The target is a DUF960 domain-containing protein from Listeria booriae.

Target sequence: MPPKYRTRAIDAEIPYEIQDVLWQLFTIMKESQKPIDYLHVFELSIEPTTQRQTIHHRQEVPKYKKTVHVTLTTTKPMHHTILIIEEADYGMMLFLSDY

Starting minibinder: QLSRQARENLRFLRRIFRRMARRGASEEMLSGMSALIAAYAENPEADVIVVGSGASVFTLELEGDSLTLYEVDPKTKRRRRYRYRLEDVQEQ

The two are predicted to dock like this:
């Protein structure tokens, strides 16, 4: 796995528990030998009926979209749109608003 | 009401739990795996289920009749992958 970086905003606002989930989801796709896009979108939302964390993980080319149901143990669920951008020799996590 | 696929998936996941216990997996890992099994039983139609933890991350990916479980050891960061497909099991 290439080096992984995050912006200061991510570091300040996103607990490691959630960061680890997002990196794991990205890593699973890289290791699955499926074609991957350089840009992955994670839409974090709170399921209205269960109040649990939901993450919509998607990429555009080729199209991929999965609904992820997350049980968090140390973190309250949150709403954010977070990106992972894969460069040739590193990955970067950042908010959509910072892109 | 659990489908045949869901019952066999649960049987497989519980076998993995017992294997983890025999290997001396930490209480945190076993608790995380137990939480994953419970989450799956509550929503067997999910695409992906994750149990996030400061100690470990378990990810269950479901595609068609295939199940893949990803386990990350929180200390060593070693990853393990377990695959199960219902078609590889006799249904007689």

Every structure and binding effect described here comes from computation rather than experiment.

Problem: How does the starting binder, the first parent, fare with N43->F/S53->G/Y70->F, in a loop, strand 1 and strand 3?

Solution: The mutant is predicted to be very harmful. Binder Y70 lay against target I28, while N43 and S53 only grazed the target. No reliable binding pose remains, so the responsible edit is unknown.

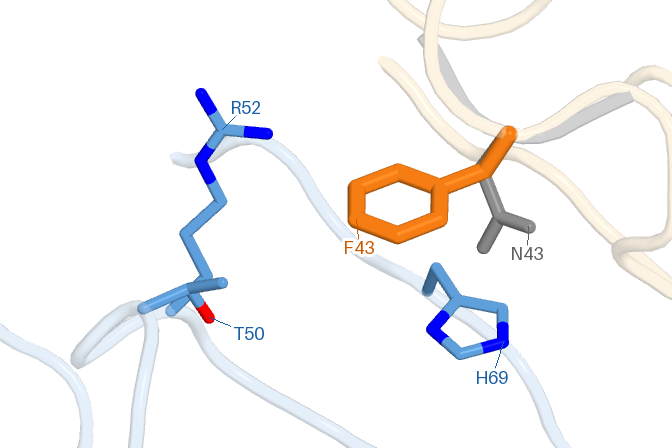
N43->F overlaid on the parent's pose near target T50, R52 and H69, with old side chains gray, new ones orange and target residues blue. Each close-up shows one of several predicted models, with close polar atoms joined by dashes; only those that persist from model to model count as bonds in the text.

Problem: What does R79->A do in strand 4?

Solution: Predicted binding is much weaker, with no dependable pose. Binder R79 formed a salt bridge with E31 on a target helix. Alanine has neither the reach nor the charge for this, which probably explains the loss.

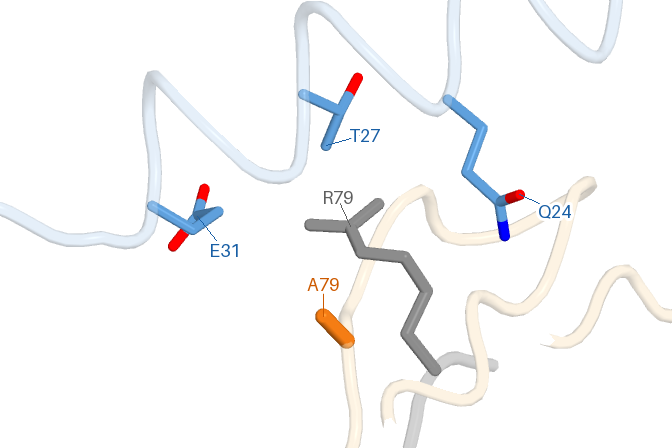
R79->A beside target Q24, T27 and E31.

Problem: What follows from A46->G/I49->E/S53->A, in and just before strand 1?

Solution: The modelled interface deteriorates sharply, and the binder's placement becomes uncertain. Its A46 and I49 only brushed target H69, and its S53 target E17 and T73. Such faint contacts do not explain the result.

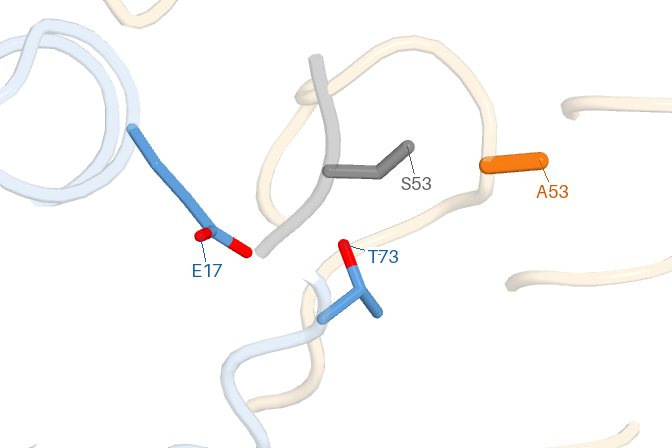
S53->A overlaid on the parent's pose near target E17 and T73.

Problem: How does E42->I in helix 2 compare with the parent?

Solution: It is far inferior by the score and has no trustworthy pose. Binder E42 paired with target R52. Isoleucine cannot offer that arginine an opposite charge, suggesting that the salt bridge helps position the binder.

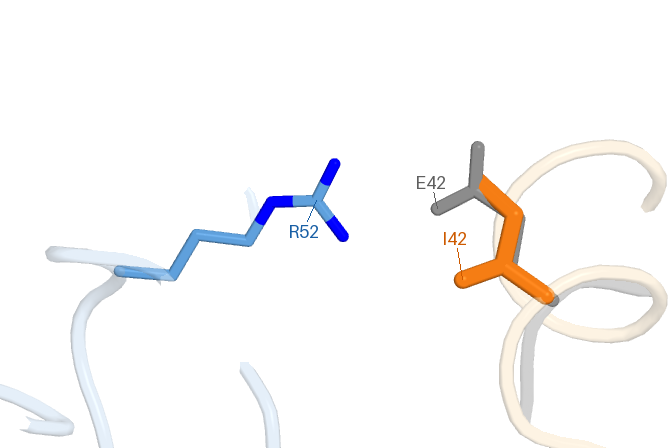
E42->I overlaid on the parent's pose near target R52.

Problem: What about D47->E/E63->Q/R79->Y, in a loop and strands 2 and 4?

Solution: Predicted binding is far weaker, and no clear pose emerges. Binder D47 rested on target K66 and hydrogen-bonded to the T67 backbone. Binder E63 paired with target K34 and K66, and binder R79 with target E31. Removing two paired charges may be the cause, though the lengthened acid could contribute.

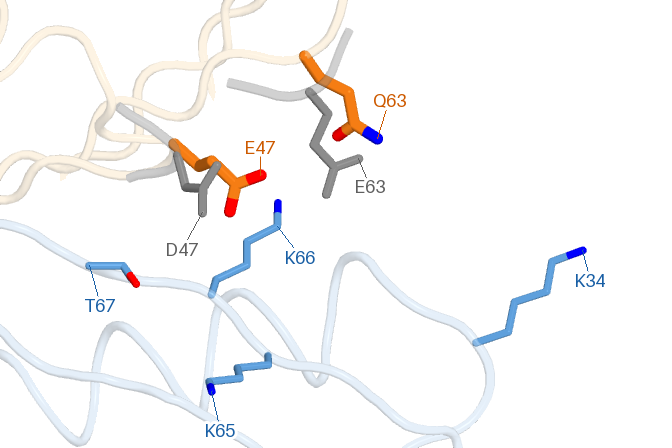
D47->E/E63->Q among target K34, K65, K66 and T67.

Problem: What is the effect of T59->V in strand 2?

Solution: The modelled interface improves greatly, and this mutant becomes the parent. Both side chains touch target I28, but valine replaces a hydroxyl with a methyl, plausibly a better match for a nonpolar neighbor. Nearby, binder V72 and R79 gain contacts with target Q24, and binder K77 gains a salt bridge to target D20.

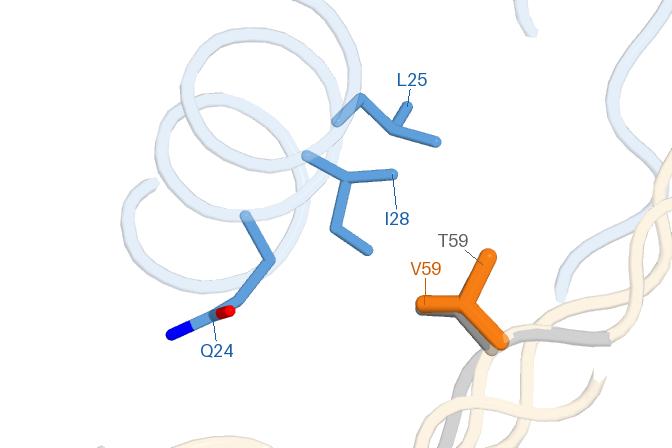
T59->V beside target Q24, L25 and I28.

Problem: How does K77->A in strand 4 turn out?

Solution: The edit is predicted to be harmful. Binder K77 paired with target D20, whereas alanine makes no lasting contact. The binder gains contacts with target H69 and T71 and loses others with V68 and I28, but the missing salt bridge is the likeliest cause.

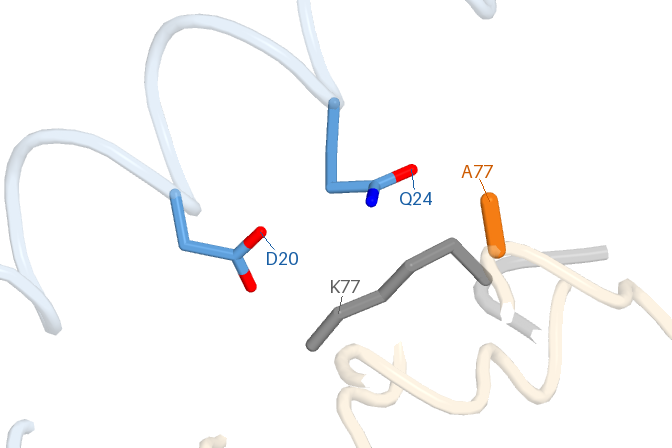
K77->A near target D20 and Q24.

Problem: What happens with V48->I/I49->W/V57->R, in strands 1 and 2?

Solution: Predicted binding is stronger, and all three edits pass into the new parent. Binder I48 keeps valine's contact with target V68, also reaches L25 and K66, and adds backbone pairing with T67. Binder W49 lies against target H69, which isoleucine only skimmed. Binder V57 hardly met the target, but R57 rests on its D20 and V21 and forms a salt bridge with D20. Larger side chains seem to fill unused space, although no single edit can take the credit.

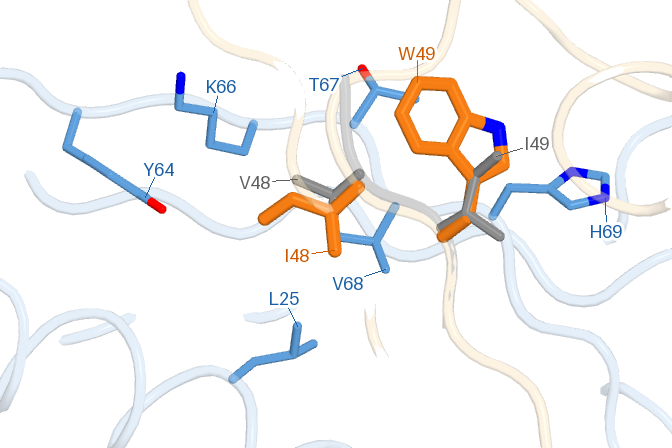
V48->I/I49->W against target L25, Y64, K66, T67, V68 and H69.

Problem: Does R57->K in strand 2 make a difference?

Solution: It is predicted to be harmless but no better, so the parent keeps arginine. Lysine preserves the packing on target D20 and V21 and the salt bridge, suggesting that either long, positive side chain serves. Binder E61 loses its pairing with target K34 at little apparent cost.

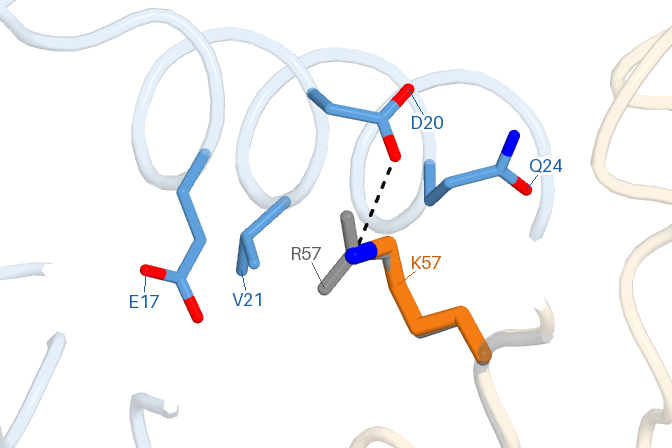
R57->K near target E17, D20, V21 and Q24.

Problem: What comes of I48->V/W49->I/G52->L, all in strand 1?

Solution: This mutant is far inferior by the score. Binder V48 keeps its backbone bonds but no longer reaches target L25 or K66. Binder I49 still touches target H69, and binder L52 now meets target T73. Reduced packing may be to blame, but leucine in place of glycine could also disturb the strand.

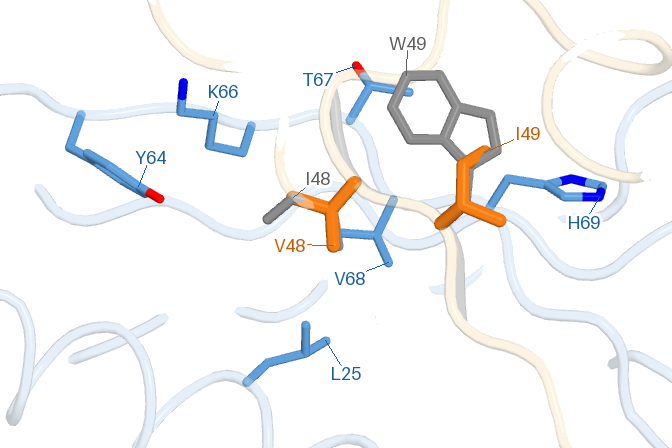
I48->V/W49->I against target L25, Y64, K66, T67, V68 and H69.

Problem: How do strands 1 and 2 respond to V50->N/R57->H/E61->I?

Solution: The modelled interface deteriorates badly, and the binder shifts. Its V50 sat on target V21 and V70, whereas N50 contacts E17 and L72, keeping backbone bonding to T71 but not H69. Binder H57 loses the salt bridge to target D20, and binder I61 trades target K34 for Q24 and I28. A polar residue on a nonpolar patch may encourage the slip, though all three edits are suspects.

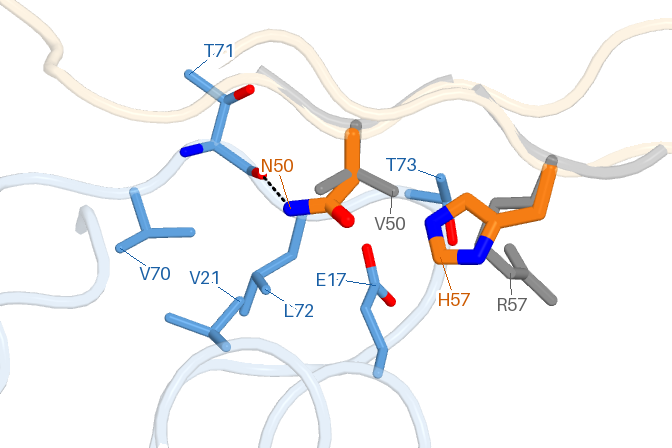
V50->N/R57->H with the parent overlaid on the new pose, near target E17, V21, V70, T71, L72 and T73.

Problem: What results from V50->W/R79->N/R81->Y, in strands 1 and 4?

Solution: Predicted binding is weaker. Binder W50 keeps valine's contacts and adds target Q24, but binder R57 loses target V21, perhaps through crowding. Binder R79 spanned target Q24, T27, I28 and E31, while N79 manages only a hydrogen bond to E31. Binder position 81 loses what was only a marginal contact. The shortened residue 79 is a plausible cause, given the earlier alanine result.

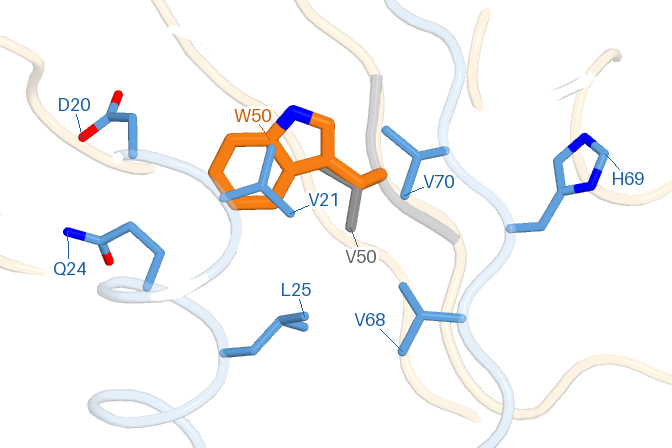
V50->W among target D20, V21, Q24, L25, V68, H69 and V70.

Problem: What does A46->E do in the loop before strand 1?

Solution: The edit is predicted to be very harmful, leaving no credible pose. Binder A46 nestled against target T67, where a longer, charged side chain may not fit.

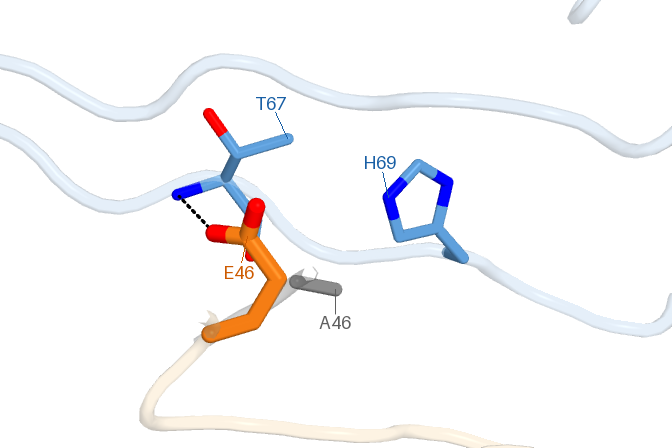
A46->E near target T67 and H69.

Problem: Where does W49->E/K77->V/R79->N, in strands 1 and 4, leave the design?

Solution: Predicted binding is much weaker, and the pose is unresolved. The edits remove the binder's ring against target H69 and the positive charges facing target D20 and E31. Each charge mattered when removed alone, so the losses may accumulate.

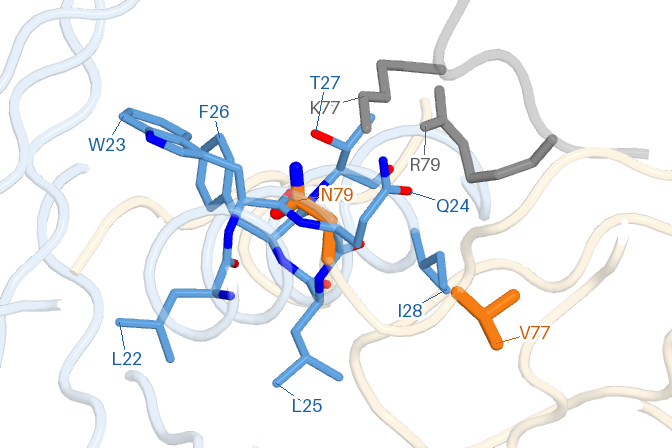
R79->N/K77->V overlaid on the parent's pose near the target stretch L22 to I28.

Problem: How does E42->W/N43->H/E61->Y, in helix 2, the following loop and strand 2, perform?

Solution: The modelled interface deteriorates greatly. Binder W42 lies on target T50 and R52 but lacks glutamate's salt bridge to R52 and hydrogen bond to H69. Binder H43 adds target E47 and T50 to its H69 contact, while binder Y61 gives up target K34. As with isoleucine, losing the acid at binder position 42 may be decisive, and the new packing does not compensate.

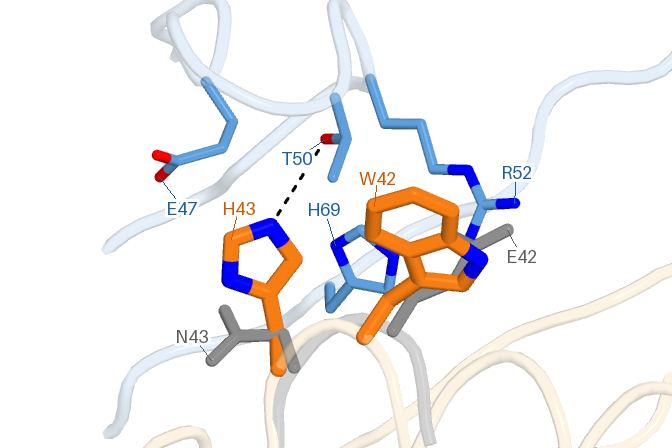
E42->W/N43->H near target E47, T50, R52 and H69.

Problem: What is the outcome of A39->H/D47->I/V50->Y, in helix 2, a loop and strand 1?

Solution: The mutant is far inferior by the score, with no settled pose. Binder A39 was close to target H69 and T71, and binder V50 sat on target V21 and V70, so rings may crowd both sites. Isoleucine also lacks the side chain hydrogen bond from binder D47 to the target's T67 backbone. These effects cannot be separated.

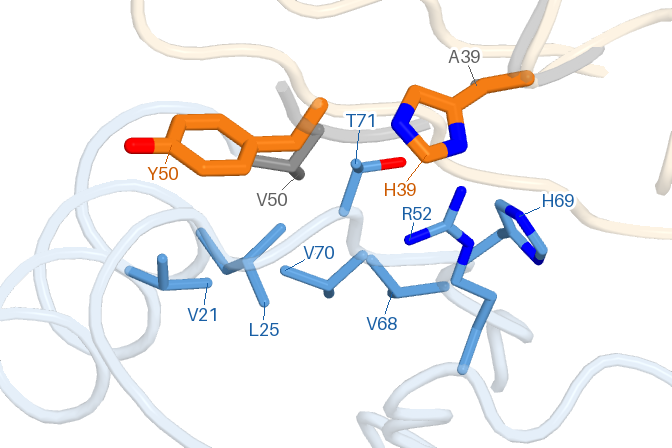
V50->Y/A39->H overlaid on the parent's pose near target V21, L25, R52 and V68 to T71.

The best design carries V48->I/I49->W/V57->R/T59->V. Its predicted binding is far stronger than the starting binder's, and its interface is modelled with confidence.

Final sequence: QLSRQARENLRFLRRIFRRMARRGASEEMLSGMSALIAAYAENPEADIWVVGSGASRFVLELEGDSLTLYEVDPKTKRRRRYRYRLEDVQEQ

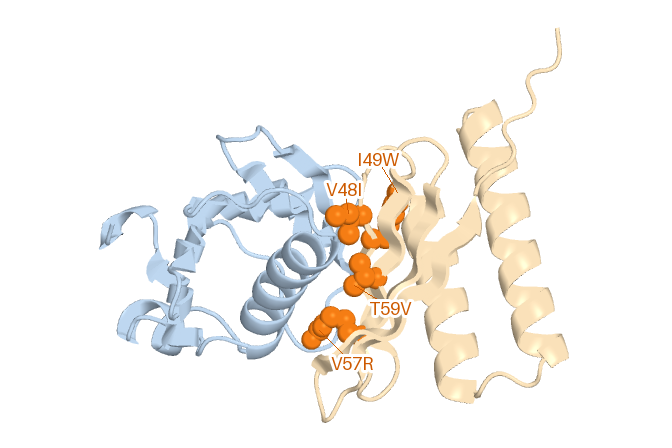
The whole final complex, with the target pale blue, the binder pale orange and changed side chains as orange spheres.

The predictions favor a binder whose residues 47 to 50 pair, backbone to backbone, with the target's strand at T67, H69 and T71. Nonpolar side chains support this pairing: binder I48 on target L25 and V68, W49 on H69, and V50 on V21 and V70, though these were only changed in combination. The clearest single gain is valine at binder position 59, against target I28.

Around this core, the predictions favor complementary charges: binder E42 for target R52, R79 for E31, and both K77 and an arginine or lysine at 57 for D20. Binder E63, facing target K34 and K66, may also help. They disfavor removing the charges at 42, 77 or 79 and replacing the small A46 with glutamate. Polar or bulky replacements for binder V50 also look risky, although each came with other edits.